# Tuning a minibinder against a YbaB/EbfC family protein

The surface covered by the binder ran along a helix of the target, a YbaB/EbfC DNA-binding family protein from Pseudonocardiaceae, and onto a neighboring loop and short helix. It mixed methionines, leucines and other nonpolar residues with several arginines. The binder, 63 residues in three helices, met it mainly through helix 3.

Target sequence: MTGPEDRRARLEARNAAMREQVDQLMGQLRKQTDQLRDAQAEAAAASAKVSSADGLVTATVDASGALTRLEFAPSAFARSTPEKLGRTATEVVRQASTQVGQRVADIMAPLHEGTPDLADLVEGAPSFRDLLNPNLKPTAPPEAAPPPAQTRPKRPVRDDADDEEPQSWLTGGDSR

Starting binder: QTAFERYKGIGWDELSLEEARRIYRNIRRDYRRAKRSPHFTLVDEIRFRFLLFLARLRIAMLQ

A model of the two together, with the target as the first chain:
Amino acid sequence: MTGPEDRRARLEARNAAMREQVDQLMGQLRKQTDQLRDAQAEAAAASAKVSSADGLVTATVDASGALTRLEFAPSAFARSTPEKLGRTATEVVRQASTQVGQRVADIMAPLHEGTPDLADLVEGAPSFRDLLNPNLKPTAPPEAAPPPAQTRPKRPVRDDADDEEPQSWLTGGDSR
Amino acid sequence: QTAFERYKGIGWDELSLEEARRIYRNIRRDYRRAKRSPHFTLVDEIRFRFLLFLARLRIAMLQ
């Protein structure tokens, strides 16, 4: 691979390899992000409904951890005391919260275990698993929150987690 | 989603160095704008980060 024609052949081979890699990565990314979207929608719709052992109190908790319904049996006030019902309701709500948390974790678990990560397919590709599991990446970038307002950046700001430098020269090119 | 479809089919293997740098800047700009939307999702974040990775890969390949 020593002549100009050999150089051209090497570049064309790298271009063809990149095309194949991009096609594969785009397909896999679409599949994984569709699965994530579907799992997030299912998790957001999750709820748990728990009744006390005596059947007097029933609580329903949604995916956000909010109590959405608390029901007492028709006989609850005759068969219990306000103090006992309060303790029972507290425990039933805690159980419902635990159950919905477990349901959400079960919905999300296949995203970590059953789908190949993009980083496994191509060296240096973004890791889908890192975005789903912050514990594998011990710290988020120093500032992961979005900027609070657009009035802050009158020039390039370092709030962007992207660390590339080629556009430090284009402070006015952003049409914000 | 819309930005992902725009950049998905642009012939990444055919970009010159100057074109790849321009595309990188355009993706960064679009990403900053999209992040300000209340409709910006984790899927959008993943897709933008992937597009930025592709642009950096192309630039590195040509240098």

All structures and binding outcomes here were computed, not measured. Each candidate was built on the working design, the best so far, and its swaps were dropped unless it ranked higher.

## Along helix 3

The first candidate carried Leu57Ile, at a helix 3 leucine that only grazed the target's Met18. The swap was predicted to strongly disfavor complex formation, and no reliable bound structure emerged. So faint a contact explained little, though isoleucine branches close to the backbone and may have suited the helix poorly.

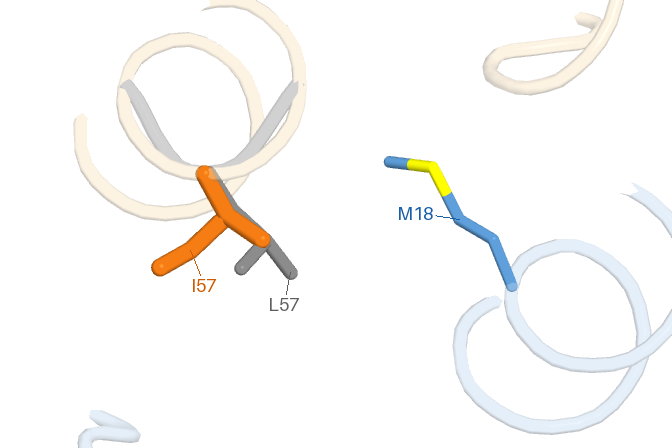
Leu57Ile beside the target's Met18, with the old side chain gray, the new one orange and target residues blue. Only one of the repeated predictions is pictured each time, with dashes for its possible hydrogen bonds; a bond that most other predictions lack is treated as absent in the text.

Ile46Arg and Phe50Ile came together in mid-helix. Ile46 had rested on the target's Thr33, Phe128 and Leu131, and Phe50 on its Leu25, Met26, Leu29 and Pro126. Set against the working design, this variant was a far weaker binder in the model, with no dependable pose. Either a charge or a smaller side chain could have disrupted this oily patch.

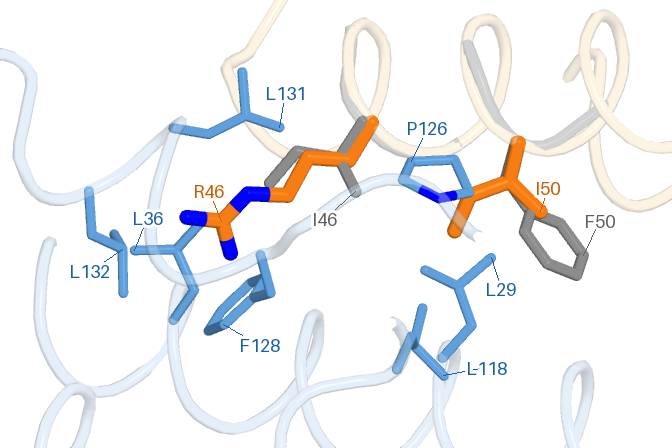
Ile46Arg and Phe50Ile near the target's Leu29, Pro126, Phe128 and Leu131.

The next candidate paired Glu14Lys, at a loop position without steady target contact, with Arg47Glu. Arg47 had hydrogen-bonded to the target's Thr33 and formed a salt bridge with its Asp34, but lay near its like-charged Arg37. The predicted result was an improvement in binding, and both swaps entered the working design. The pose shifted and Glu47 bridged to Arg37, while Lys14 stayed clear of the target. Turning repulsion into attraction was the likely reason, though neither swap was tried alone.

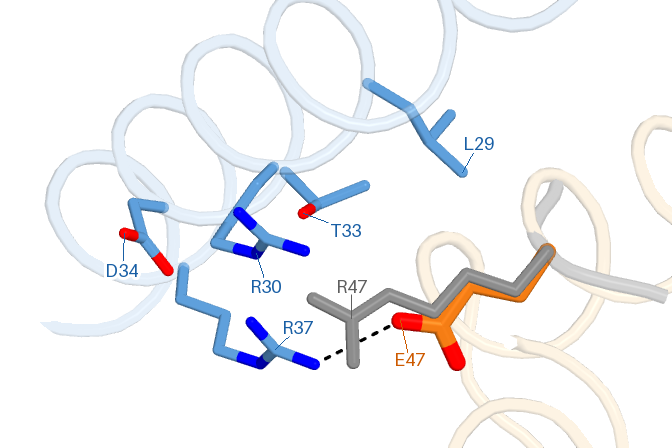
Arg47Glu with the target's Thr33, Asp34 and Arg37.

Leu42Trp enlarged a side chain that lay against the target's Leu36 and Leu132. It was computed to weigh heavily against complex formation. The tryptophan kept Leu36 and hydrogen-bonded to Gln40 but left Leu132, and the binder's Arg49 came off the target's Leu131. The ring was probably too bulky to preserve the fit.

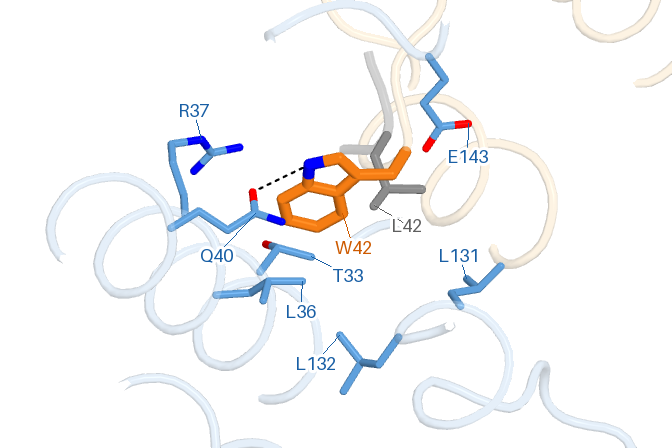
Leu42Trp among the target's Leu36, Gln40, Leu131 and Leu132.

## Around the target's methionines

Thr2Ser, Lys8Tyr, Ser16Asp and Leu54Ala arrived as a group. Lys8 had touched the target's Met26, near Arg30, and Leu54 its Val22; the other two had no stable partners. The variant was predicted to bind far more weakly, and could not be placed with confidence. Alanine may have left a gap over Val22, but the other swaps could have contributed.

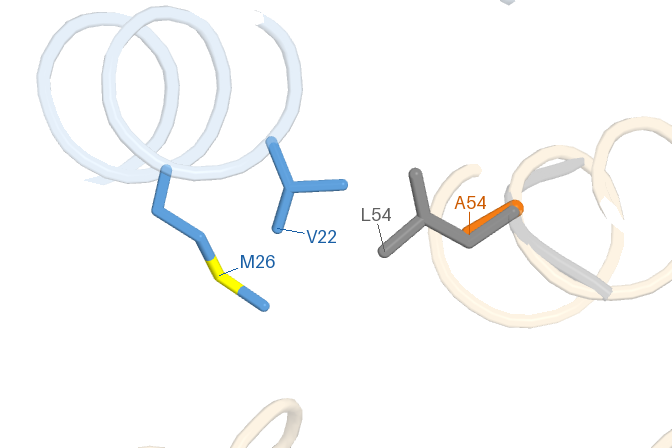
Leu54Ala near the target's Val22 and Met26.

Another candidate combined Lys8Asn, Arg32Pro, Arg58Tyr and Leu62Glu. Lys8 had leaned on the target's Met26, Arg58 had hydrogen-bonded to its Asn15 and covered Met18, and Leu62 had brushed its Leu11. Arg32 had no regular partner. Were the binder to take on all four, the expected result would be a large loss of binding. None of the new residues held a contact. Losing Arg58's hydrogen bond and putting proline into helix 2 were both plausible causes.

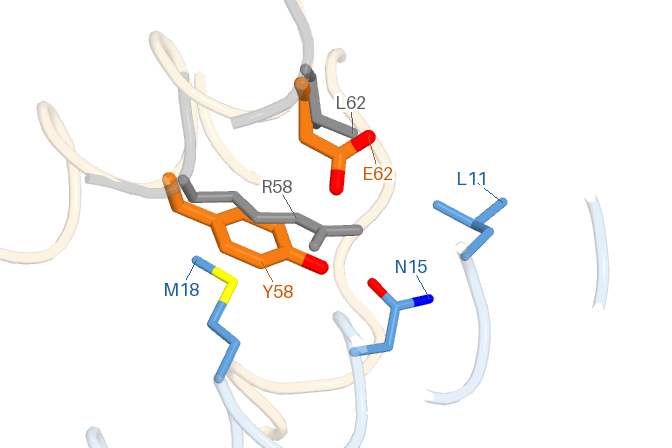
Arg58Tyr and Leu62Glu with the target's Leu11, Asn15 and Met18.

Leu57Lys replaced a leucine that, in the working design, sat against the target's Met18. It likely left complex formation about unaffected, and leucine stayed. The lysine still lay on Met18 and added a hydrogen bond to Gln21. Its long, unbranched chain apparently stood in for leucine in a way that isoleucine could not.

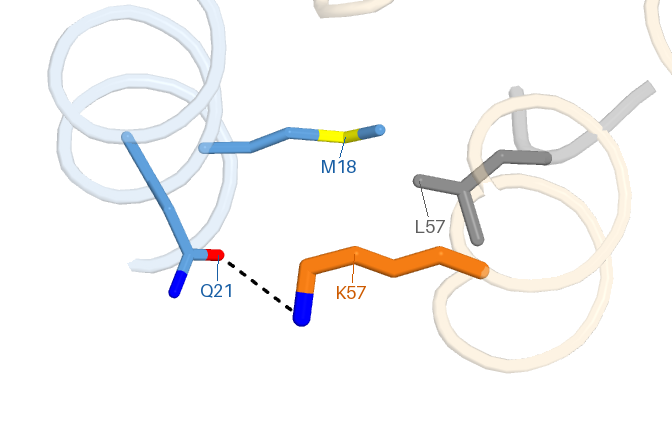
Leu57Lys beside the target's Met18 and Gln21.

Tyr24His, Phe50Arg, Leu52Val and Arg56His followed. Of the old residues, only Phe50 had lasting contacts, with the target's Leu25, Met26, Leu29 and Leu118. This variant was modeled as a much weaker binder and gave no trustworthy complex. Burying a charge among those nonpolar residues was the likeliest cause, although it was not isolated.

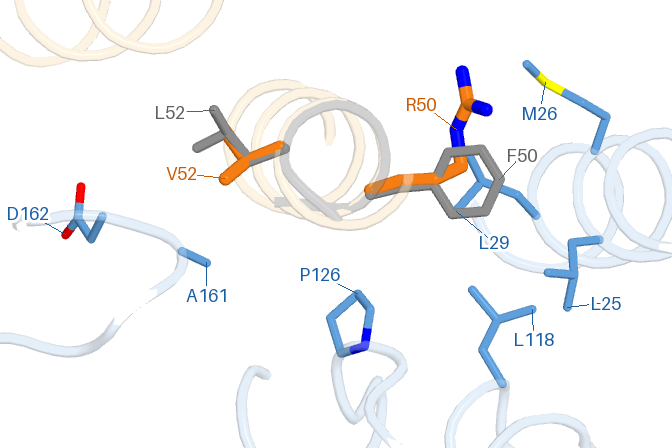
Phe50Arg and Leu52Val, with the target's Leu25, Met26, Leu29 and Leu118.

## The loop, helix 2 and the ends of helix 3

One candidate joined Asp13Pro, Arg28Gly, Tyr31Phe and Val43Leu. In the loop, Asp13 had touched the target's Asn15 and formed a salt bridge with its Arg19. Val43 had met its Thr33, Leu36 and Arg37, while Arg28 and Tyr31 made no consistent contact. The prediction was a steep loss of binding, with no convincing pose. The missing acid, a helix-loosening glycine or crowding at position 43 could each have mattered.

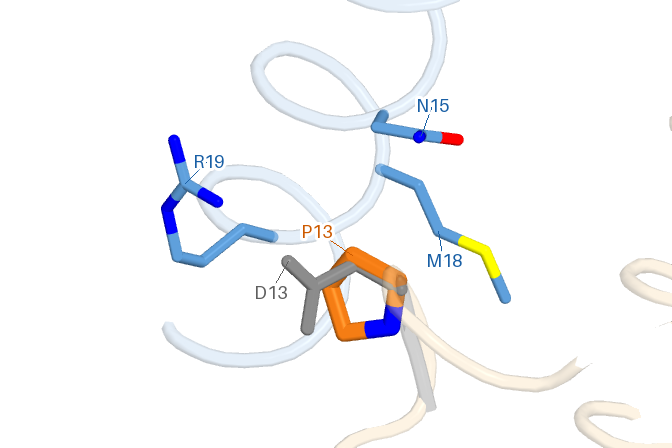
Asp13Pro near the target's Asn15, Met18 and Arg19.

Arg28Leu and Leu62Asn changed a helix 2 residue with no steady partner and a leucine that just reached the target's Leu11. Together they were predicted to sharply disfavor complex formation. The pose moved, and neither new residue engaged the target. The contacts did not explain a drop this large.

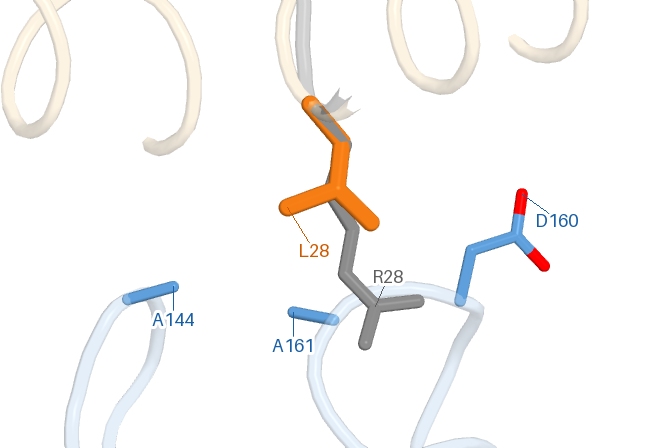
Arg28Leu near the target's Asp160 and Ala161, with the old binder laid onto the new pose.

Asp13Asn kept the shape but removed the charge of the residue that touched the target's Asn15 and paired with its Arg19. The variant was a far weaker binder by computation, and no credible pose was found. Because this swap came alone, it suggested that negative charge near Arg19 mattered.

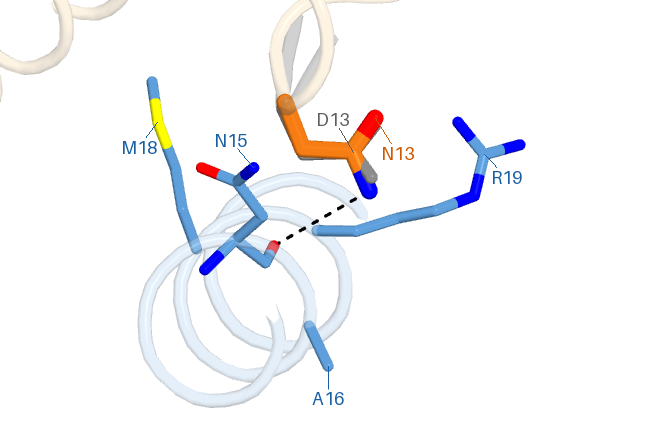
Asp13Asn with the target's Asn15, Met18 and Arg19.

Val43Ala trimmed the side chain facing the target's Thr33, Leu36 and Arg37. The computed result was an improvement in binding, and Ala43 joined the working design. Alanine touched the same residues, and the shifted pose let the binder's Asp44 form a salt bridge with Arg37, though a few contacts elsewhere lapsed. A smaller, helix-friendly residue probably let the two helices settle together.

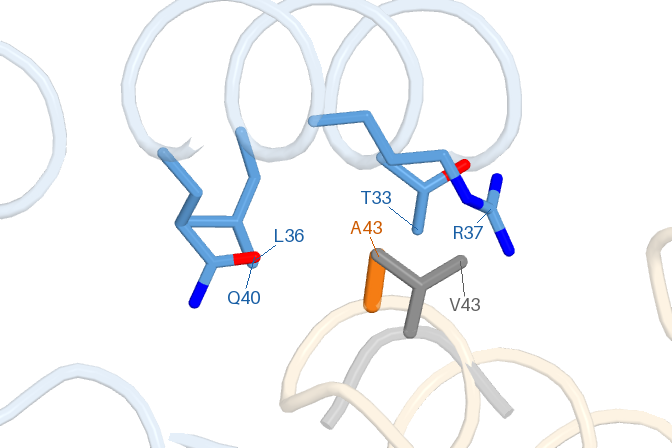
Val43Ala against the target's Thr33, Leu36 and Arg37.

## The nonpolar face and its rim

Trp12Tyr, Asp13Glu, Ile46Tyr and Leu57Trp were made together. Trp12 had skimmed the target's Met18 and Val22, and Asp13 had met its Asn15, Met18 and Arg19. Ile46 now lay on its Leu29 and Thr33, and Leu57 on its Met18. The set likely favored complex formation, and all four swaps were kept.

Tyr46 spread across the target's Leu29, Leu118, Pro126, Phe128 and Leu131 and hydrogen-bonded to its Gln32, while Trp57 covered Met18, Gln21 and Val22. Tyr12 hardly touched the target. Glu13 kept the charge and neighbors of Asp13 without the salt bridge, so that exact pairing seemed dispensable. Broader aromatic packing plausibly drove the gain, but no single swap could be credited.

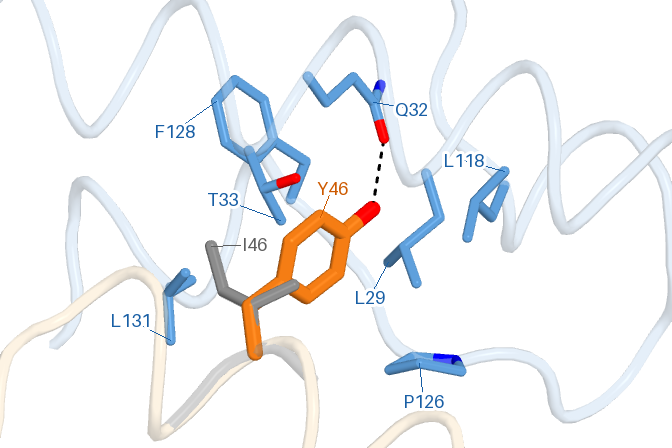
Ile46Tyr among the target's Leu29, Gln32, Pro126, Phe128 and Leu131, with the old binder laid onto the new pose.

Thr2Ser and Gly9Asn altered loop residues that had no steady hold on the target. The variant was predicted to be a roughly equivalent binder and was set aside. Neither new side chain found a partner, which fit positions outside the interface.

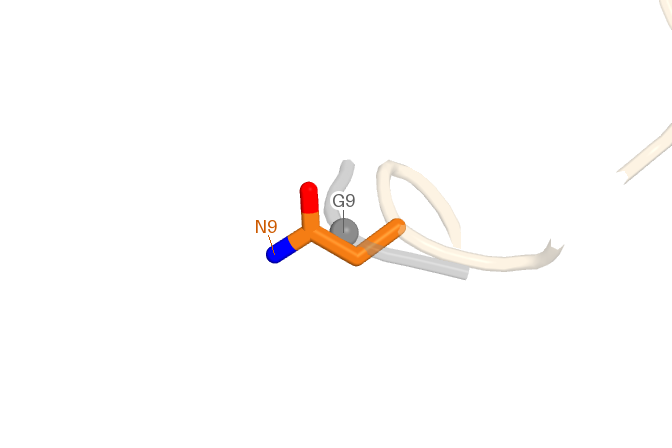
Gly9Asn, with no target residue close enough to be drawn.

Glu47Ser, Arg56Ser, Trp57Arg and Arg58Gly all fell in helix 3. Glu47 had bridged to the target's Arg37, and Arg56 had grazed its Val157. Trp57 had covered its Met18, Gln21 and Val22, and Arg58 had bonded to its Asn15. Were the binder to adopt these swaps, the model indicated a severe loss of binding, with no reliable pose. Several anchors were removed at once, so their shares could not be separated.

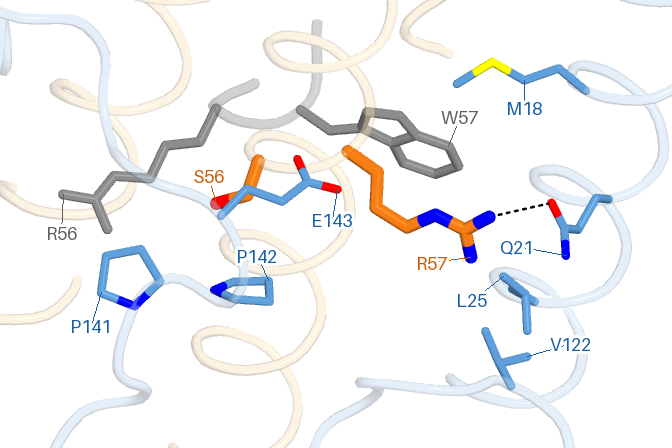
Trp57Arg and Arg56Ser, with the target's Met18, Gln21, Leu25 and Val122.

Phe53Val shrank a ring that lay along the target's loop at Val122, Gly124, Ala125 and Pro126. The swap likely disfavored complex formation. Valine reached only Ala125, suggesting that this stretch of loop needed a broad side chain to cover it.

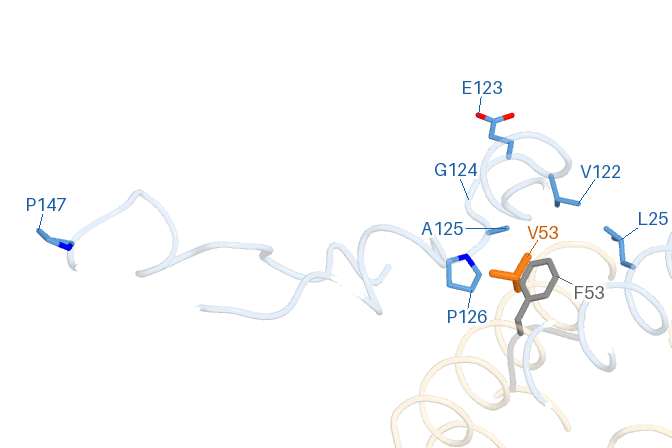
Phe53Val beside the target's loop from Val122 to Pro126.

Gln1Ser and Thr41Ser changed a terminal residue with no fixed partner and a loop residue that brushed the target's Gln40. Against the working design, the variant was computed to bind about equally and was not kept. Ser1 only grazed the target's Arg37 and Ser41 its Gln40, so these rim positions seemed to contribute little.

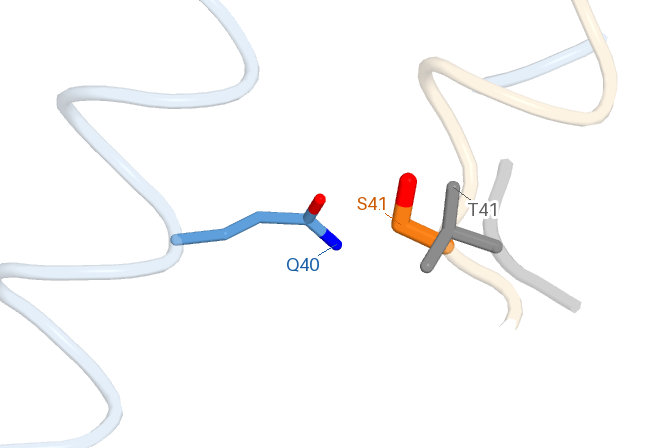
Thr41Ser next to the target's Gln40.

Arg32Gln, Leu42Met, Tyr46Met and Arg49His formed another candidate. Arg32 had by now paired with the target's Asp163, Leu42 lay on its Leu36 and Leu131, and Arg49 on its Pro126. Tyr46 filled the patch between its Leu29 and Phe128 and bonded to Gln32. The predicted result was a loss of binding. Met42 and His49 kept the old contacts, but Gln32 on the binder lost the salt bridge, and Met46 touched only the target's Thr33, Phe128 and Leu131. Losing the tyrosine's reach, the salt bridge or both probably accounted for it.

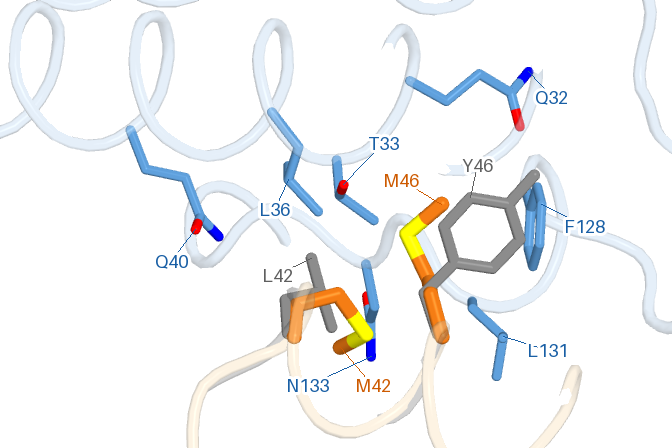
Tyr46Met and Leu42Met with the target's Gln32, Leu36, Phe128 and Leu131.

## The interface as a whole

The best design carried Trp12Tyr, Asp13Glu, Glu14Lys, Val43Ala, Ile46Tyr, Arg47Glu and Leu57Trp. It was predicted to bind far better than the start, with a confidently modeled interface.

Final binder: QTAFERYKGIGYEKLSLEEARRIYRNIRRDYRRAKRSPHFTLADEYEFRFLLFLARWRIAMLQ

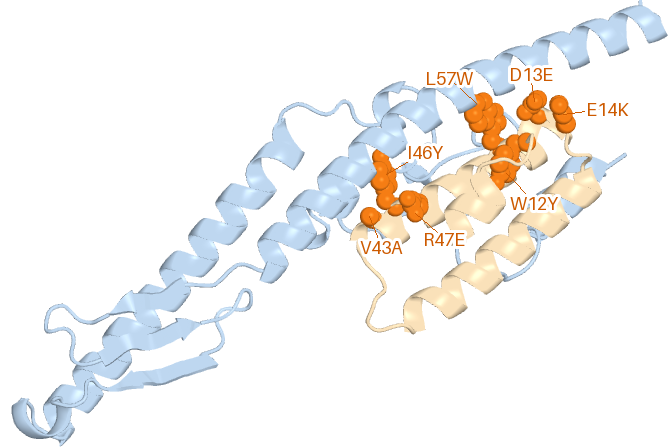
The final complex, with the target pale blue, the binder pale orange and side chains that differ from the start as orange spheres.

The predictions favored an aromatic face on the binder's helix 3: Tyr46 and Phe50 around the target's Leu29 and Leu118, Phe53 along its loop, and Trp57 over its Met18 and Val22. Only Phe53 was supported by a swap made alone. Leu42 and Leu54 flanked this face, and a small residue at position 43 suited the close approach to the target's Leu36 and Arg37.

Around that core, the models preferred acids facing the target's arginines, with binder position 13 near Arg19 and positions 44 and 47 near Arg37. The binder's Arg58 supplied a hydrogen bond to the target's Asn15, while positions 1, 2, 9 and 41 tolerated the small polar residues tried.

Taken singly, the changes predicted to hurt were a neutral residue at 13, tryptophan at 42, valine at 53 and isoleucine at 57. Candidates that combined several swaps also cautioned against arginine at 46 or 50, proline or glycine within helices, and replacing Arg28, Arg58 or Leu62.